Nanobody replacements at a site on an Algoriphagus acetyltransferase

A proline near the start of a helix marked this site on a GCN5-related N-acetyl-transferase from Algoriphagus, with strands and a glycine-containing loop nearby. All structures and binding effects described here were computed, and however reasonable they look, none was measured.

Target sequence: MFYDLLYRPRKSRFEIEVEDHVYAYIYFRKNEDRFELFFTFVPEEFRGKGIGEDLVLKTLDFIKKSGWQEIATCPFILAIKSKVARSHPRRSNRQFQSV

Starting nanobody: QVQLQESGGGSVQAGGSLTLSCAASGYTSSNYVRGWFRQAPGKENEGVAAIESKTGNTTYADSVKGRFTISRDNAKDTVYLRMNSLKPEDTAIYYCASVDITKDFDPSDTYWGQGTQVTVSS

In silico complex, binder last:
């Protein structure tokens, strides 16, 4: 998938433009140390194409690279995080403690 | 097909407690994420709490941490939201949502209940 992630702080969302003026997006609430990701939307015509997962993964990567924390209260986002965690278990965090 | 039915909503004074239930029927998978959203008038729909079926891992919105508890009863295929120390700002329609995570999934694969009203008066 070849969508660019857009950060829209005045709309309190991360988005991708799936078609001219048509967006999939994640709403957030931001405090001093983290993004609370609380809602995900994918337009009906674009569902079932992996766009929602792509949006979530790009959003999580952006937040991590920015030095911010996140918490997901949206079940879809939590589900994607669970899928990624099975591939890269956080329990092996000792591999990174000596940095 | 999966159907979700919420119950336990109602009116309560500030400081009071309610427990919401979300009973699922037609679910064929034991591997899911289920949670609660709420929508107050004039506000965006927001995730409140969620639980992963296999691990029991939970997450909560900052606004409800320490007051709300999500739990599951596997025998009844039911998820609960125990809401303590309720505030007027908790007033909303509460929706149960469920995602089957056994296979590839998309937000359109989210099952939604019909909602139950919670009203907290001061």
């Amino acid at each position: 998938m070849f969508y660019d992630l857009l950060y829209r702080p005045r709309k309190s969302r991360f988005e991708i433009e799936v078609e001219d003026h048509v967006y999939a997006y994640i709403y957030f609430r931001k405090n001093e140390d983290r993004f609370e990701l609380f809602f995900t939307f994918v337009p009906e015509e674009f569902r079932g194409k992996g766009i929602g997962e792509d949006l979530v993964l790009k959003t999580l990567d952006f937040i991590k690279k920015s030095g911010w924390q996140e918490i997901a209260t949206c079940p879809f986002i939590l589900a994607i995080k669970s899928k990624v965690a099975r591939s890269h278990p956080r329990r092996s965090n000792r591999q990174f403690q000596s940095v | 097909q999966v159907q979700l039915q919420e119950s336990g909503g109602g009116s309560v004074q500030a400081g009071g407690s309610l427990t919401l239930s979300c009973a699922a029927s037609g679910y064929t998978s034991s591997n899911y994420v289920r949670g609660w959203f709420r929508q107050a008038p004039g506000k965006e729909n927001e995730g409140v709490a969620a639980i992963e079926s296999k691990t029991g891992n939970t997450t909560y919105a900052d606004s409800v941490k320490g007051r709300f508890t999500i739990s599951r009863d596997n025998a009844k295929d039911t998820v609960y939201l125990r809401m303590n120390s309720l505030k007027p700002e908790d007033t909303a329609i509460y929706y149960c949502a469920s995602v089957d995570i056994t296979k590839d999934f998309d937000p359109s694969d989210t099952y939604w209940g019909q909602g139950t009203q919670v009203t907290v008066s001061s």

Numbering runs sequentially along each chain, without an antibody scheme. The nanobody's V33, F37 and V99 surrounded that proline, target P75, and its F105 lay along the same helix. Framework residues met the target strands, with salt bridges from E46 to target R29 and from D62 to target R34. Each mutant was made from the reference, meaning the best design so far, and compared with it. Replacements always refer to the nanobody.

D104R+S108N, both in CDR3, came out behind in the prediction and was dropped. D104 had formed a salt bridge with target K83, whereas arginine found no steady partner. N108 touched target R47 as serine had. Losing the charge pair may have been the cost, though neither replacement was tested alone.

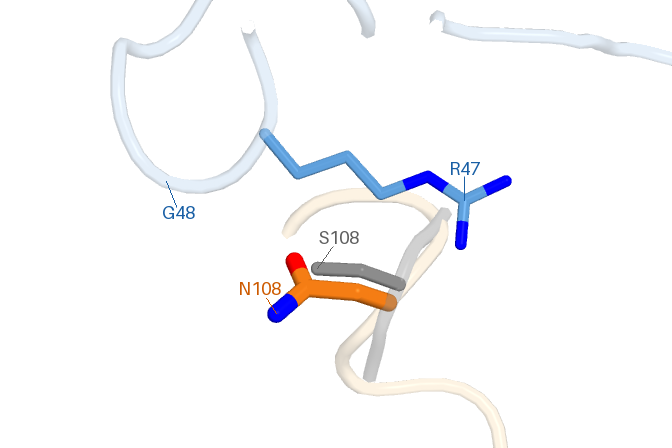
S108N near target R47 and G48, with the old side chain gray, the new one orange and target residues blue. Each close-up shows one of several predicted models, with close polar atoms joined by dashes; the text follows the consensus of the predictions, so the two can differ.

With D106E+S108Y, the modelled interaction got much weaker. These CDR3 positions had rested against the target loop, D106 at R47 and G48 and S108 at R47. The mutant could not be placed reliably, perhaps because the larger side chains crowded that loop.

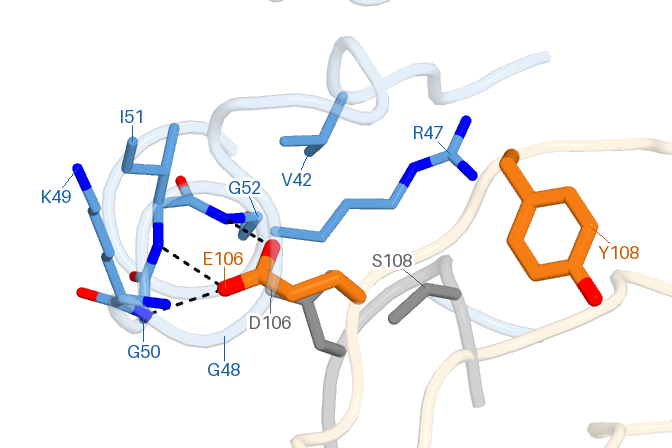
D106E+S108Y with target V42 and the stretch from R47 to G52.

V99Y+D104H was expected to be a far weaker binder. It put a large ring where CDR3 valine had touched target P75 and removed the aspartate paired with target K83. Either change could account for the lack of a dependable docking arrangement.

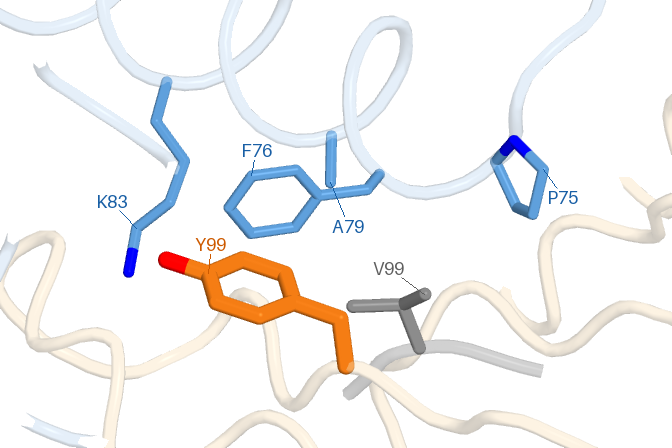
V99Y+D104H with target P75, F76, A79 and K83.

N31Y+P107E came out ahead in the prediction and became the reference. In CDR1, N31 had only grazed target R86, but tyrosine lay against it and formed a hydrogen bond. In CDR3, E107 kept proline's contacts with target V42, G52 and F76, added R47, and hydrogen-bonded to the G52 backbone. These gains apparently outweighed losing the E52 salt bridge to target R86 and the T59 hydrogen bond to target A72, but the credit could not be divided.

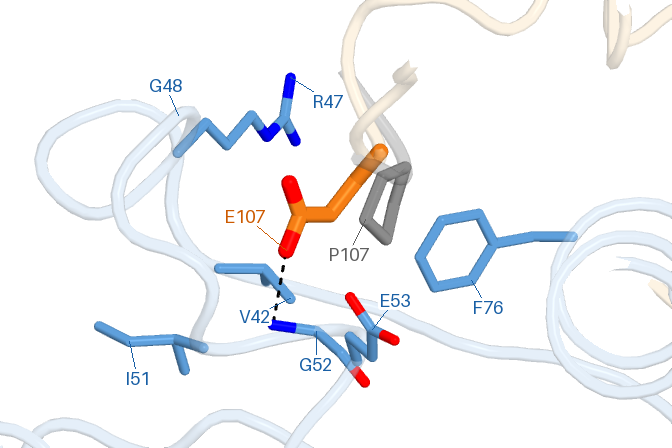
P107E among target V42, R47, G52 and F76.

For Y31F+G35S+V99I, the modelled interaction was much weaker. Phenylalanine lacked the hydroxyl available for bonding to target R86, while serine in CDR1 and isoleucine in CDR3 added bulk near target P75. No trustworthy complex emerged to distinguish these possible causes.

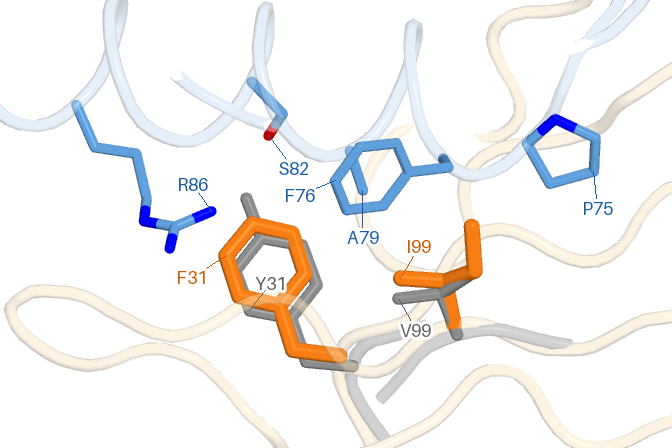
V99I and Y31F on the reference pose, with target P75, A79, S82 and R86.

Y31K+D106M fell far behind in the prediction. Y31 had bonded to target R86, and D106 by now had a hydrogen bond to the target G48 backbone. Lysine would bring like charge toward the arginine, and methionine's side chain is a poor hydrogen-bond partner, so both may have contributed to the uncertain placement.

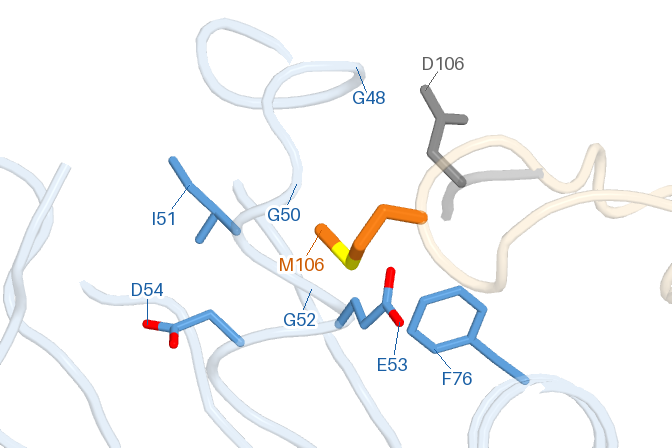
D106M on the reference pose, near target G48, G50 and F76.

V99A alone was expected to bind far more weakly. Valine had covered target P75 and A79, and trimming it left no convincing binding geometry. Alanine probably underfilled this nonpolar spot. The tyrosine and isoleucine mutants were also consistent with a narrow size preference, although they carried other changes.

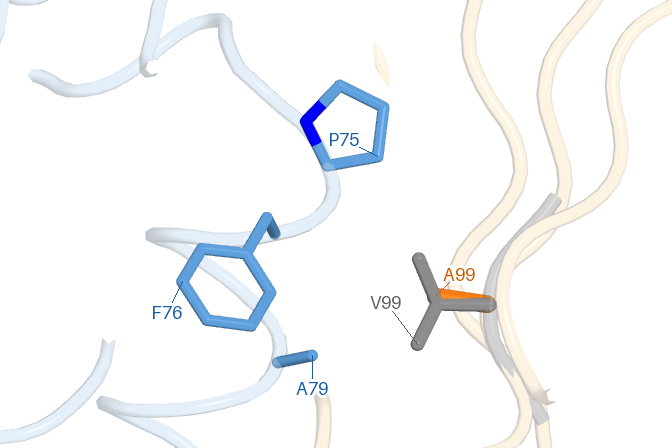
V99A on the reference pose, facing target P75, F76 and A79.

E107N also made the modelled interaction much weaker on its own. Glutamate had touched target V42, R47 and F76 and bonded to the G52 backbone, but the asparagine mutant had no reliable placement. A shorter polar side chain may neither reach that backbone nor supply the nonpolar contact that the original proline offered.

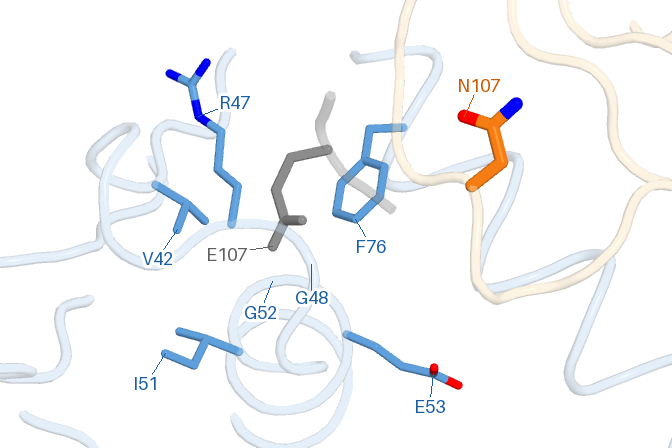
E107N on the reference pose, with target V42, R47, G52 and F76.

E52Y+F105Y was predicted to be a much weaker binder. E52 in CDR2 had hydrogen-bonded to target S82, and F105 had nestled among target F76, A79, I80 and K83. The docking became uncertain, possibly from bulk at the first position or a hydroxyl in the mostly nonpolar surroundings of the second.

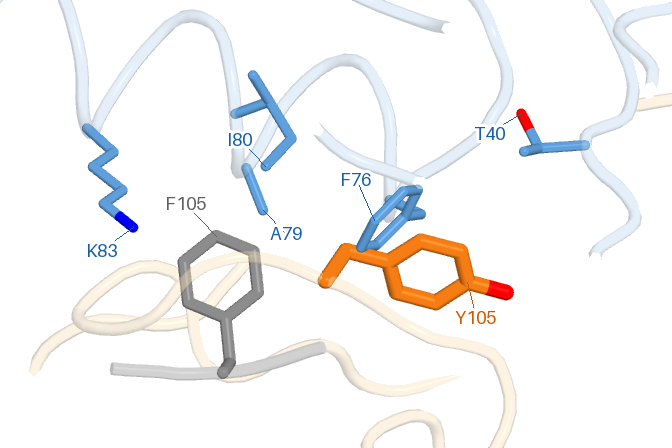
F105Y on the reference pose, among target F76, A79, I80 and K83.

With E52D, the modelled interaction got stronger, and the replacement was kept. The hydrogen bond to target S82 faded to a light touch, nanobody K54 came near the like-charged target R86, and nanobody I101 lost its backbone bond to R86. These contacts did not explain the gain.

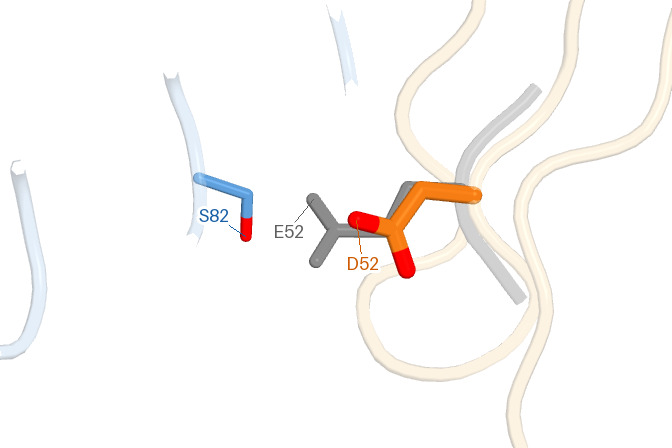
E52D beside target S82.

K54S+N57D, both in CDR2, came out ahead in the prediction and was carried forward. K54 had pressed against target R86, positive against positive, whereas serine merely brushed target S82. Position 57 had no steady contact before or after, and the I101 backbone bond to target R86 returned. Relief of charge repulsion was a plausible reason, though it was not isolated.

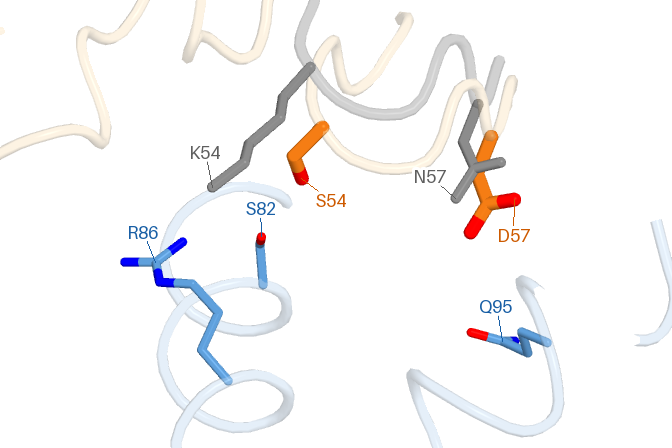
K54S+N57D with target S82, R86 and Q95.

D52Y+F105G+E107G left the modelled interaction far weaker. D52 had been hydrogen-bonding to target S82 in this reference, while F105 and E107 flanked target F76. Stripping both CDR3 side chains presumably removed much of the contact surface, and no credible complex was obtained.

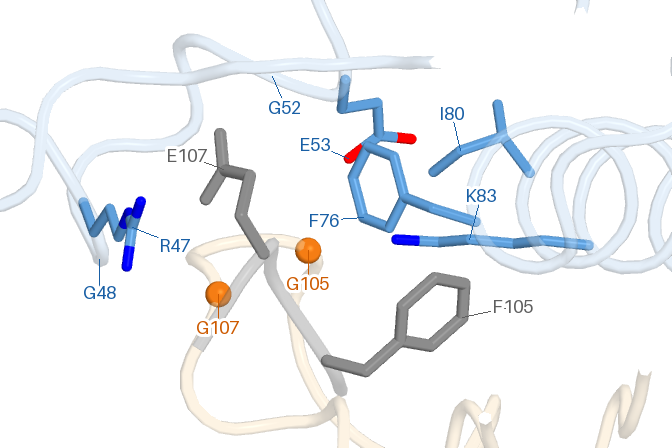
F105G and E107G on the reference pose, with target R47, G52, F76, I80 and K83.

A50T+D104W was expected to be a much weaker binder. A50 in CDR2 had only skimmed target T73 and L78, and D104 now just brushed target K83. Such light contacts did little to explain why the mutant could not be docked reliably, although both replacements added bulk.

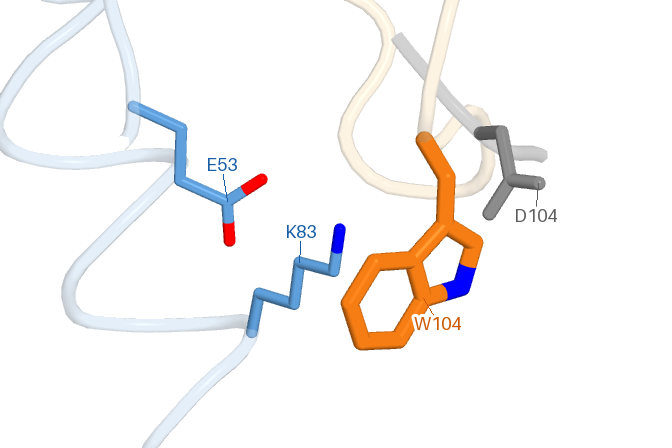
D104W on the reference pose, near target E53 and K83.

T59M+D106E finished far behind in the prediction. In CDR2, methionine touched target L78 where threonine had touched T73. E106 stayed against target G48, but its backbone hydrogen bond moved from G48 to G50. The longer side chains may have shifted the fit, though the contacts did not account for so large a drop.

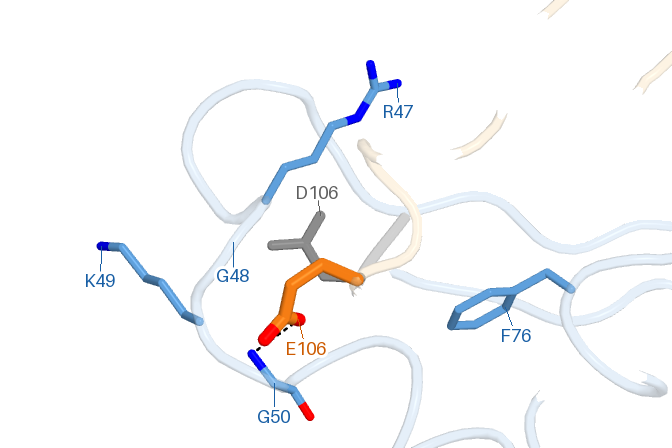
D106E beside target R47, G48, K49 and G50.

With G35A+T59V, the modelled interaction again got much weaker. G35 had sat at the edge of target P75, and T59 against target T73. The placement became uncertain, perhaps because position 35 had no room for a side chain, as the earlier serine mutant also suggested, or because position 59 lost its hydroxyl.

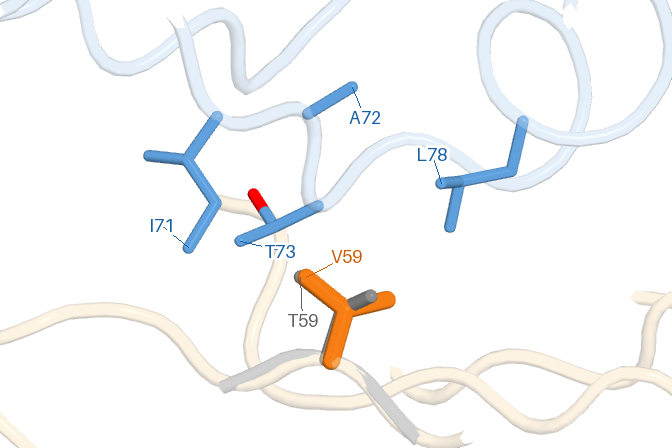
T59V on the reference pose, with target I71, A72, T73 and L78.

V33I+A97V+K103E was expected to be a stronger binder and became the reference. I33 in CDR1 kept valine's contacts with target P75, L78 and A79. In CDR3, V97 settled against target P75, which alanine had only grazed, and E103 gained a bond from its backbone to target K83 where lysine had no steady contact. Nanobody Y31 gained hydrogen bonds to target S82 and K83, while the T59 contact with target T73 and the I101 bond to target R86 disappeared. Fuller packing and less positive charge may both have helped.

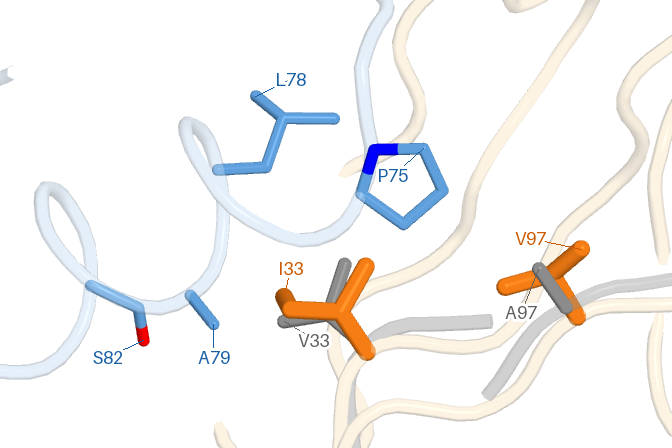
V33I and A97V with target P75, L78, A79 and S82.

F105A+E107S came out far behind in the prediction. Alanine could hardly replace the ring among target F76, A79, I80 and K83, and serine was probably too short for glutamate's bond to target G52. The mutant had no dependable placement.

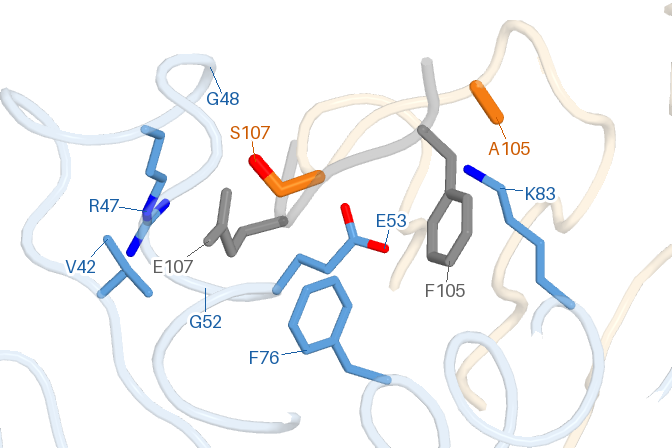
E107S and F105A on the reference pose, with target V42, R47, G52, F76 and K83.

The best design carried N31Y+V33I+E52D+K54S+N57D+A97V+K103E+P107E. It had a confidently modelled interface and was expected to be a much stronger binder than the start.

Final nanobody: QVQLQESGGGSVQAGGSLTLSCAASGYTSSYYIRGWFRQAPGKENEGVAAIDSSTGDTTYADSVKGRFTISRDNAKDTVYLRMNSLKPEDTAIYYCVSVDITEDFDESDTYWGQGTQVTVSS

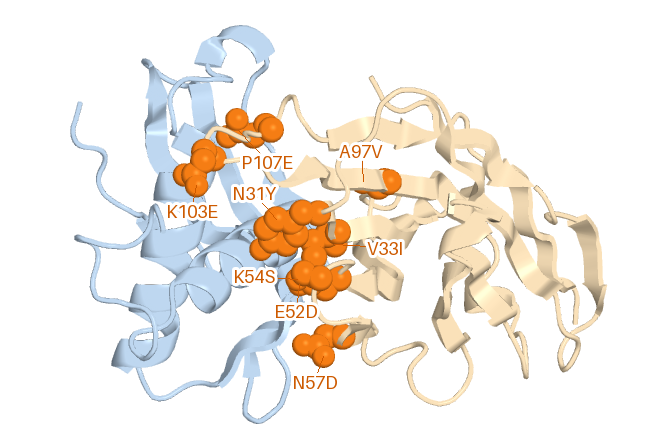
The final complex, with the target pale blue, the nanobody pale orange and side chains differing from the start as orange spheres.

The predictions favored closely fitted nonpolar side chains around target P75, L78 and A79, supplied by nanobody I33, F37, V97 and V99, with F105 beside target F76 and I80. At the target loop they favored D106 and E107, both bonding to glycine backbones. Near target S82, K83 and R86 they favored Y31, D52 and neutral or acidic neighbors in place of lysines. The framework salt bridges from E46 and D62 persisted but were never varied.

Single replacements gave the firmest guidance, supporting aspartate over glutamate at nanobody position 52 and arguing against alanine at 99 or asparagine at 107. Combined replacements suggested, less certainly, avoiding any side chain at 35, longer ones at 106, substitutes for F105, and positive charge facing target K83 or R86.